User: The target is a UrcA family protein from Methylomagnum ishizawai: MTPPARAALIGALLAFAAAIQAEEGSWEPSTLSPATLDKVRDTLKVYQQCANDETRAHLDDKMDSRQVADLILRNCEDKLNGIKTAFDAEKVPASISERYMRSKRSMAAQQILRVVMAHQAMQSAQAAH
The starting design is an 83-residue minibinder: DNDLNLWVFRVIYYDPSDGKTYELWIAIWKDGDDYSFDAYVIEDGKPIKLEVVSGSVDENDLATVRVRLPNGNVIELKLQLVH

Predicted starting complex, target first:
């Protein structure tokens, strides 16, 4: 058995065999459990409701719109913890749950800012009349 | 059904070339029609980010992801996205 020729064939087969071995031996399904999916959905509903309620509570604040949005985001931050808890329960690395939560926080920030700015513009137009 | 636009895989991979077993985590993110890929290896209980050399998802929701292990070897994973 000559190492160079067999090593070259084994090298190509190892790449293929390694992929097969990973898929068969210890491969876990991609889908988070239905219970985890439900918990994440429920957490996002609670987070969105918090953002909506806080936005309504602060629409008339005499603050810069960015400062209002930052306040609302801080007041609702703990409502995202259910996502981390759900992912941690399935041993998902924190880097993944942190990216997911950061994405949802960024989306909320944009939506809150748009609503607050639109309201402040409407108030300014009404006052100028 | 998975409507999070995120699929997560835990892969236990044995590399005969160095005799080591790697605990890998693959995250596949969907944004509209685009996919992105993250890969990690667990070392001493901590996720260490790995290079994703390439990644794609075909019309059957089968992902092909090529990841560089800490030993420098590139492996190819076939991962089925389930909705």
């Amino acid at each position: 058995m000559t190492p160079p020729a067999r090593a070259a064939l084994i090298g190509a087969l190892l790449a293929f065999a390694a992929a097969i071995q990973a898929e068969e031996g210890s491969w876990e399904p991609s889908t988070l459990s239905p219970a985890t999916l439900d918990k994440v959905r429920d957490t996002l509903k609670v987070y969105q409701q918090c953002a909506n309620d806080e936005t309504r509570a602060h629409l008339d604040d005499k603050m810069d719109s960015r400062q209002v949005a930052d306040l609302i985001l801080r007041n609702c931050e703990d409502k995202l913890n259910g996502i981390k808890t759900a992912f941690d329960a399935e041993k998902v690395p924190a880097s993944i749950s942190e990216r997911y939560m950061r994405s949802k926080r960024s989306m909320a920030a944009q939506q809150i800012l748009r609503v607050v700015m639109a309201h402040q513009a409407m108030q300014s137009a009404q006052a100028a009349h | 059904d998975n409507d999070l636009n995120l699929w997560v895989f835990r892969v236990i991979y044995y590399d005969p070339s160095d005799g080591k077993t790697y605990e890998l985590w693959i995250a596949i993110w969907k944004d509209g029609d685009d996919y992105s890929f993250d890969a990690y290896v667990i070392e001493d209980g901590k996720p260490i980010k790995l290079e994703v050399v390439s990644g794609s998802v075909d019309e059957n929701d089968l992902a092909t992801v090529r990841v560089r292990l800490p030993n420098g070897n590139v492996i190819e994973l076939k991962l089925q996205l389930v909705h």
Where does it sit?

Model: Its sheet covers a helical target surface around Ile96, Arg99 and Tyr100, while its first strand runs beside target Ser26 to Ser30. All structures and binding effects here are computed predictions, not measurements. Each trial starts from the best design so far, the template, which only an improvement replaces.

User: Does V8R+E76N undermine what the template does well?

Model: Yes, predicted binding suffers badly. Binder Val8 nestles against target Leu32, Val92 and Ile96, whereas binder Glu76 has no stable contact. The variant cannot be placed reliably, plausibly because a long, charged arginine suits that hydrophobic patch poorly.

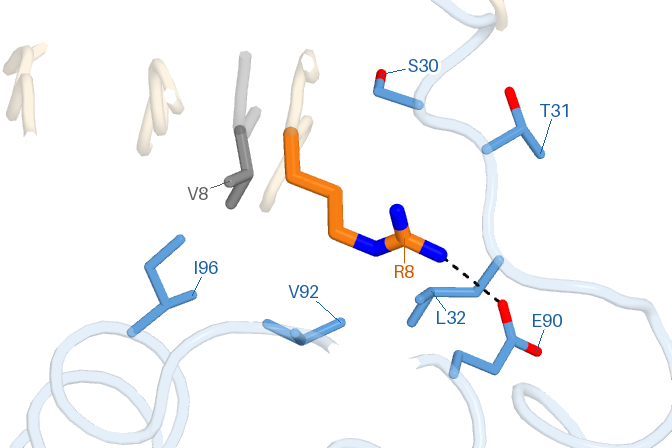
V8R near target Leu32, Val92 and Ile96, with the old side chain gray, the new orange and the target blue. Here and below, any dashes link polar atoms that lie close in one sampled model; the discussion ignores those that don't recur across predictions.

User: Is binding gained or reduced with I12L+W25E?

Model: Greatly reduced, by prediction. Binder Trp25 covers target Lys91, Val92 and Pro93; glutamate reaches only Pro93, probably leaving that loop exposed. Binder position 12 also loses its backbone hydrogen bond to target Ser26, and the binder shifts.

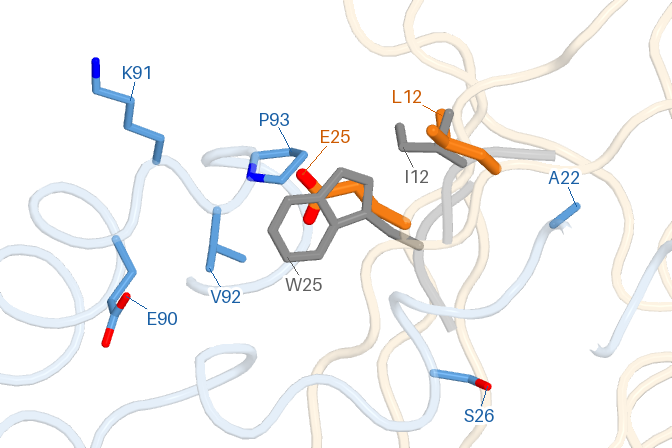
W25E and I12L with target Ser26, Lys91, Val92 and Pro93.

User: Does Y13Q+A27K enhance affinity?

Model: No, predicted affinity is sharply diminished. Binder Tyr13 has no steady partner here, but binder Ala27 rests on target Ile96. No reliable pose emerges, perhaps because lysine brings bulk and charge into a tight, nonpolar spot.

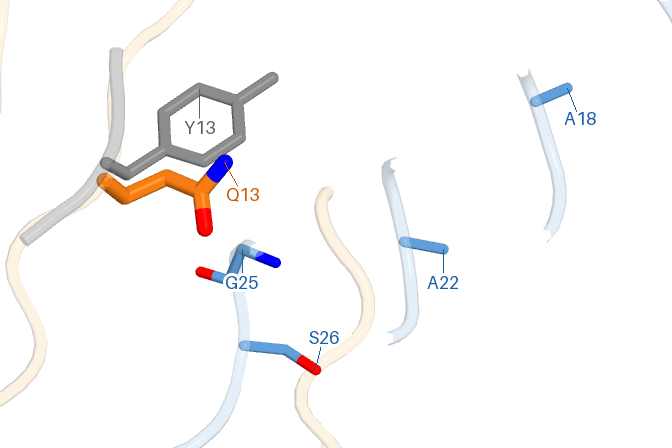
Y13Q near target Gly25 and Ser26.

User: How does F9E+Y14I compare with the template?

Model: It is predicted to fall short. Binder Phe9 lies against target Trp27, Pro29 and Ser30, while glutamate only grazes that stretch, and binder Ile14 just brushes target Gln21. Binder Gln80 also leaves target Trp27, so lost packing is a likely cause.

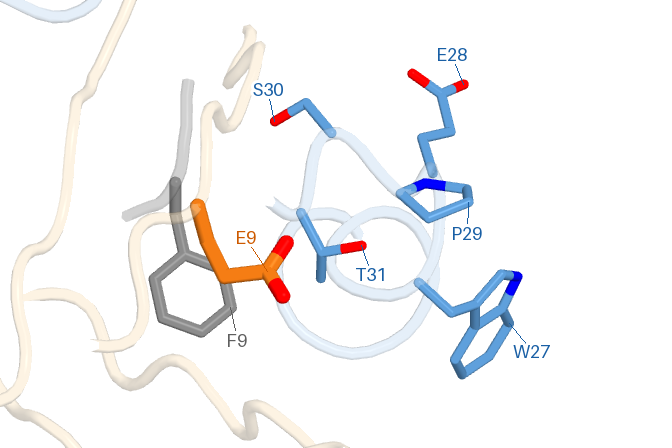
F9E beside target Trp27 to Thr31.

User: Any binding penalty from I12L+S17K?

Model: None; it is a predicted bonus, and both substitutions enter the template. Binder position 12 trades its hydrogen bond to target Ser26 for a backbone-to-backbone bond with target Glu28, suggesting better strand pairing. Binder position 17 makes no lasting contact either way, though neither substitution is tested alone.

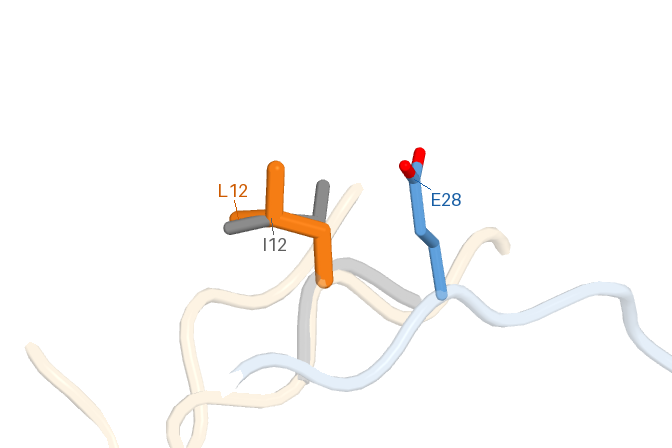
I12L near target Glu28, with the old binder overlaid on the new pose.

User: Does V11E+A27I undermine the new template?

Model: Yes, severely, in the prediction. Binder Val11 touches target Trp27 and Pro29, and binder Ala27 meets target Ile96. The variant has no dependable pose; charge at the first site or crowding at the second could be responsible.

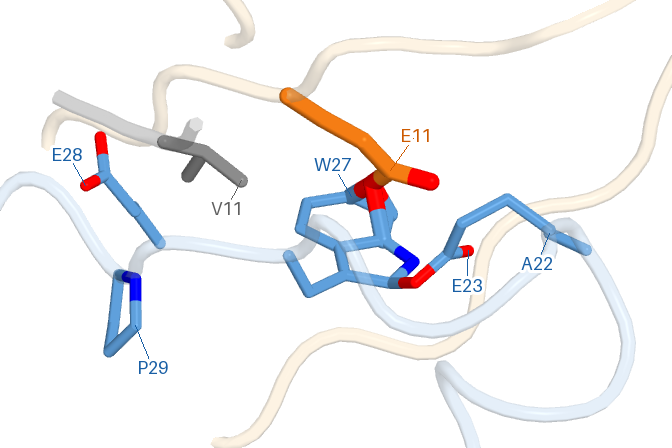
V11E near target Trp27, Glu28 and Pro29.

User: Is binding gained or reduced with L4V+F9Y?

Model: Modelled binding is reduced. Binder Val4 keeps target Val40 and swaps packing against Arg41 for Leu37 and Tyr100. Binder Phe9 now only skims the target, whereas tyrosine meets target Pro29 and bonds to Ser30 through the backbone. These contacts do not explain the decline.

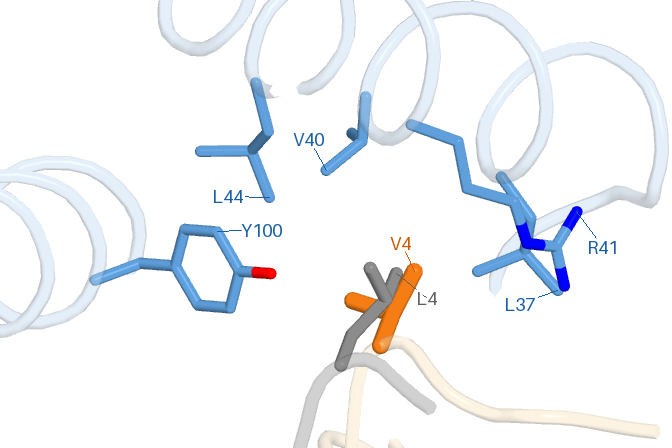
L4V among target Leu37, Val40, Arg41 and Tyr100.

User: Does R10K+W29F show enhanced affinity?

Model: Yes, predicted affinity is enhanced, and both substitutions carry forward. Binder position 10 keeps its backbone bond with target Ser30. Binder Phe29 gives up target Ile96 but retains Arg99 and Tyr100, and binder Asp38 gains packing against that arginine. The smaller ring may let this region settle closer.

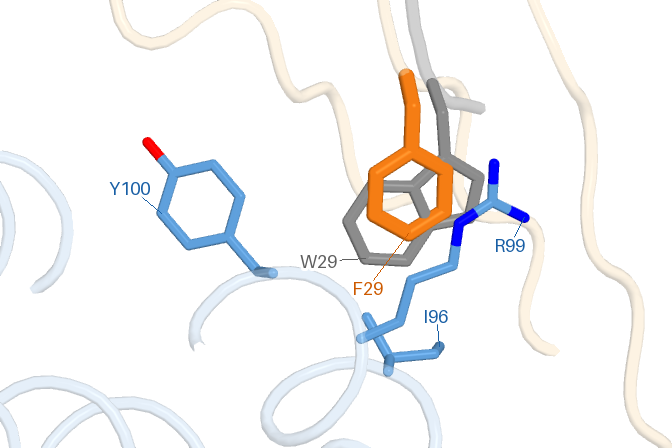
W29F beside target Ile96, Arg99 and Tyr100.

User: How does L12S+L77Y compare in affinity?

Model: It is expected to fall short of the template. Binder Ser12 loses the backbone bond with target Glu28, and binder Tyr77 loses leucine's contact with target Trp27. The binder shifts and its Lys10 parts from target Ser30, suggesting disturbed strand pairing.

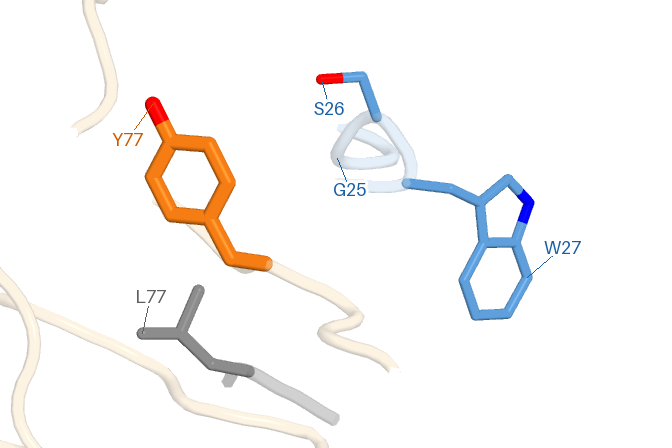
L77Y near target Gly25, Ser26 and Trp27.

User: Any penalty from N2D+L12D?

Model: Yes, a predicted penalty. Binder position 2 loses only a faint touch on target Arg41, but binder positions 10 and 12 lose their backbone bonds with target Ser30 and Glu28. Aspartate is a poor strand former, which may loosen the pairing.

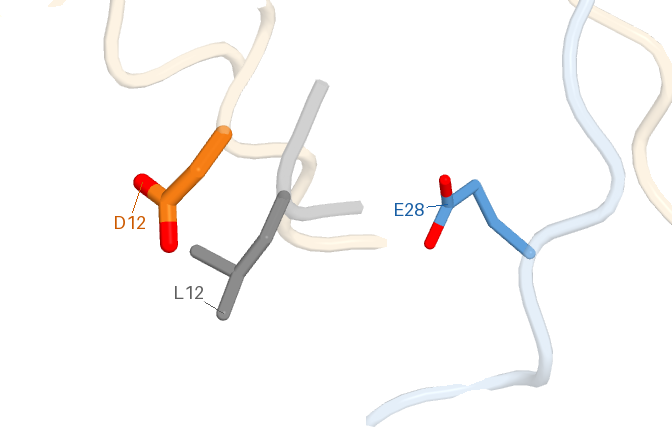
L12D near target Glu28.

User: Does Y13Q+P47M undermine the template?

Model: Yes, computed binding drops steeply. In this template, binder Tyr13 lies against target Gly25 and Trp27 and hydrogen-bonds to the glycine's backbone; glutamine does neither. Binder Met47 keeps target Pro93 and adds Ser95, but the pose moves. Losing the aromatic ring or proline's rigidity could each matter.

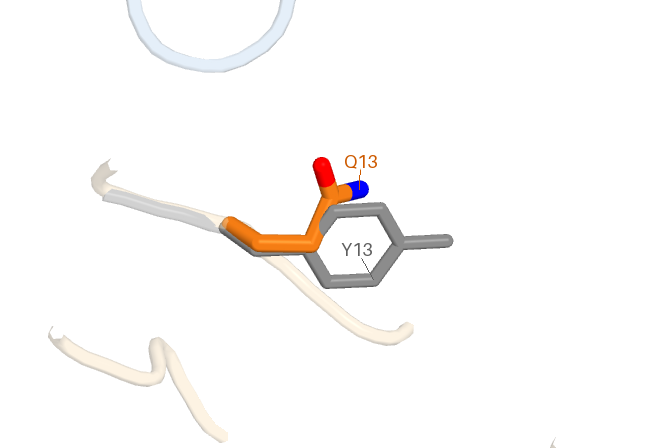
Y13Q, with the old binder overlaid on the new pose and no target residue close enough to draw.

User: Is binding gained or reduced with Y14T+W25E?

Model: Much reduced, by prediction. Binder Thr14 preserves the backbone bond with target Ser26, while binder Glu25 again loses target Lys91 and Val92. Two large losses now share W25E, hinting that this loop needs a broad, nonpolar partner.

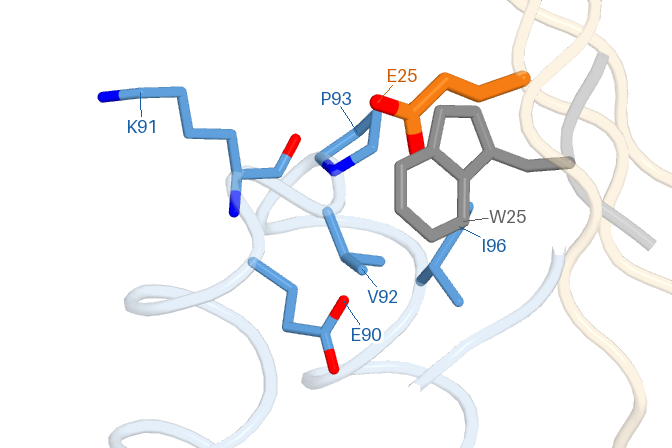
W25E beside target Lys91, Val92 and Pro93.

User: Does K10R+K78E enhance affinity?

Model: No, predicted affinity is comparable, so the template stays. Binder position 10 bonds to target Ser30 through its backbone with either side chain, and binder position 78 only brushes target Trp27 with either charge.

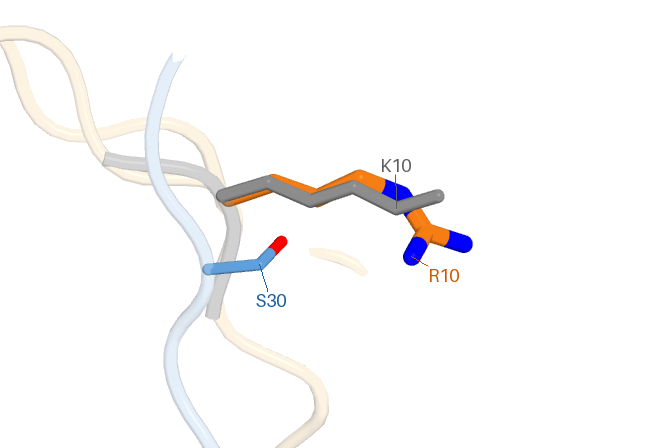
K10R near target Ser30.

User: How does K10F+L12Y compare?

Model: It closely matches the template in the prediction and is not kept. Both backbone bonds, to target Ser30 and Glu28, survive. These binder positions seem to accept aromatic side chains as long as the strands stay paired.

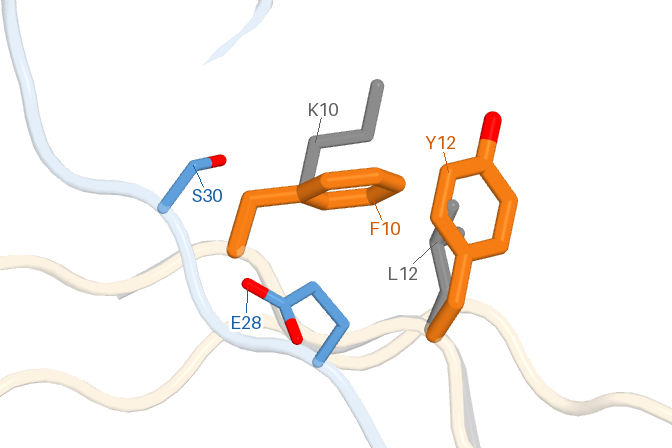
K10F and L12Y with target Glu28 and Ser30.

User: Any binding penalty from L6R+Y13F?

Model: Yes, a large predicted one. Binder Arg6 keeps target Tyr100 and bonds to Ser103, but loses leucine's contact with target Phe87. Binder Phe13 keeps its packing but loses the hydrogen bond to target Gly25. Charge in a hydrophobic patch and the missing hydroxyl may both contribute.

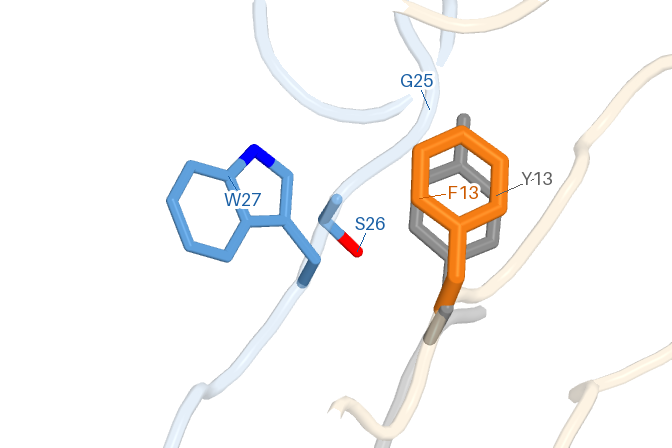
Y13F beside target Gly25, Ser26 and Trp27.

User: Does F9Y+F29W undermine the template?

Model: Yes, modelled binding weakens. Binder position 9 moves from target Thr31 to Ser30. Binder Trp29 regains target Ile96, while binder Asp38 loses its packing against target Arg99. That fits a preference for the smaller ring, but F9Y also appears in an earlier loss, so the cause is uncertain.

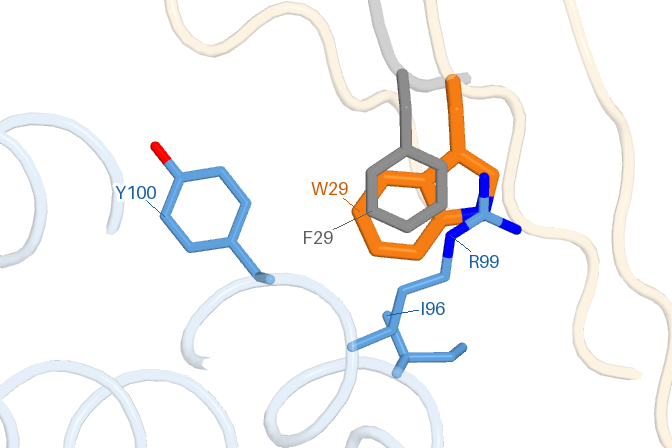
F29W beside target Ile96, Arg99 and Tyr100.

User: Is binding gained or reduced with N2R+F9L?

Model: Neither; predicted binding is about unchanged, and the template stays. Binder Leu9 meets target Thr31 as phenylalanine does, so the ring seems dispensable here. Binder position 2 loses its light touch on target Arg41, which gains a salt bridge with binder Asp1.

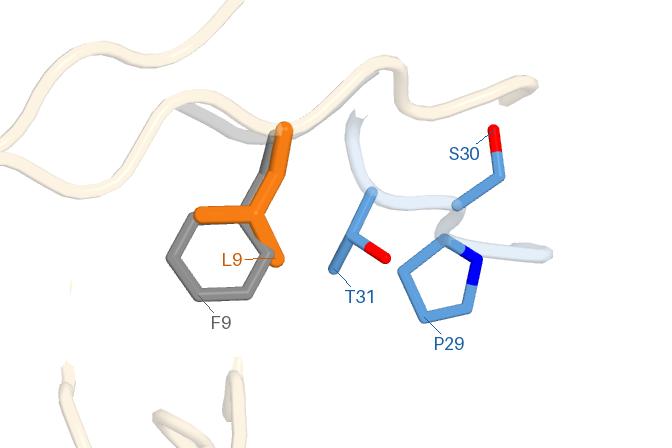
F9L near target Pro29, Ser30 and Thr31.

User: Does F9L+K78R show enhanced affinity?

Model: No, predicted affinity is greatly diminished. The pose shifts: binder Leu9 leaves target Thr31, binder Arg78 no longer grazes target Trp27, and binder Tyr40 loses target Pro93. Since F9L and a different substitution at position 78 are tolerated in other pairs, the contacts offer no clear cause.

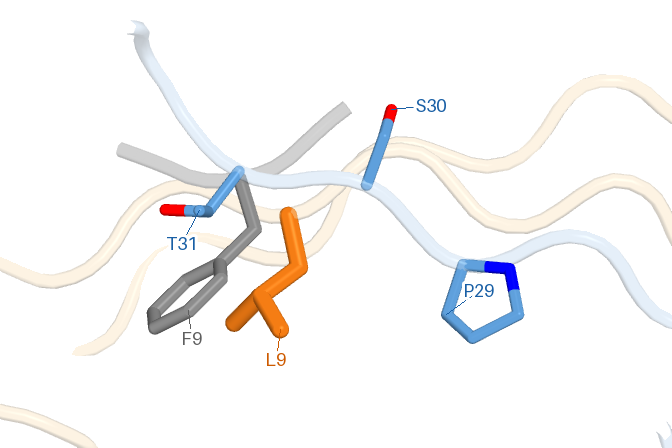
F9L beside target Pro29, Ser30 and Thr31.

User: Which design is best overall?

Model: The one carrying R10K+I12L+S17K+W29F: DNDLNLWVFKVLYYDPKDGKTYELWIAIFKDGDDYSFDAYVIEDGKPIKLEVVSGSVDENDLATVRVRLPNGNVIELKLQLVH
It has a confidently modelled interface and is predicted to bind far better than the start.

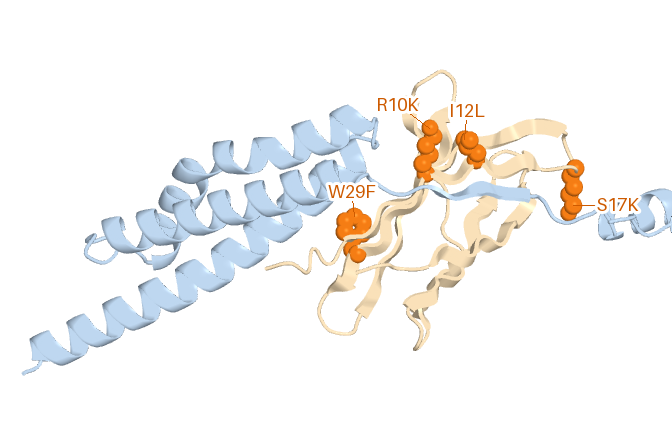
The final complex, with the target pale blue, the binder pale orange and the changed side chains as orange spheres.

User: What does this target want from a binder?

Model: The predictions favor a paired strand, with the backbones of binder positions 10, 12 and 14 bonded to target Ser30, Glu28 and Ser26. Binder position 10 accepts lysine, arginine or phenylalanine, and position 12 does well with leucine or tyrosine. Binder Val11, Tyr13 and Leu77 supply nonpolar surface around target Trp27.

On the helical side, they favor hydrophobic binder residues at 4, 6 and 8, a broad Trp25 over target Lys91 to Pro93, and a small Ala27 against target Ile96. Target Arg99 is met by binder Phe29, a hydrogen bond from Ser36 and a salt bridge from Asp38.

Because the substitutions come in pairs, these individual preferences are inferences. With that caution, the predictions favor keeping charge away from binder positions 6, 8, 11, 25 and 27, avoiding serine or aspartate at 12, and leaving Tyr13 in place.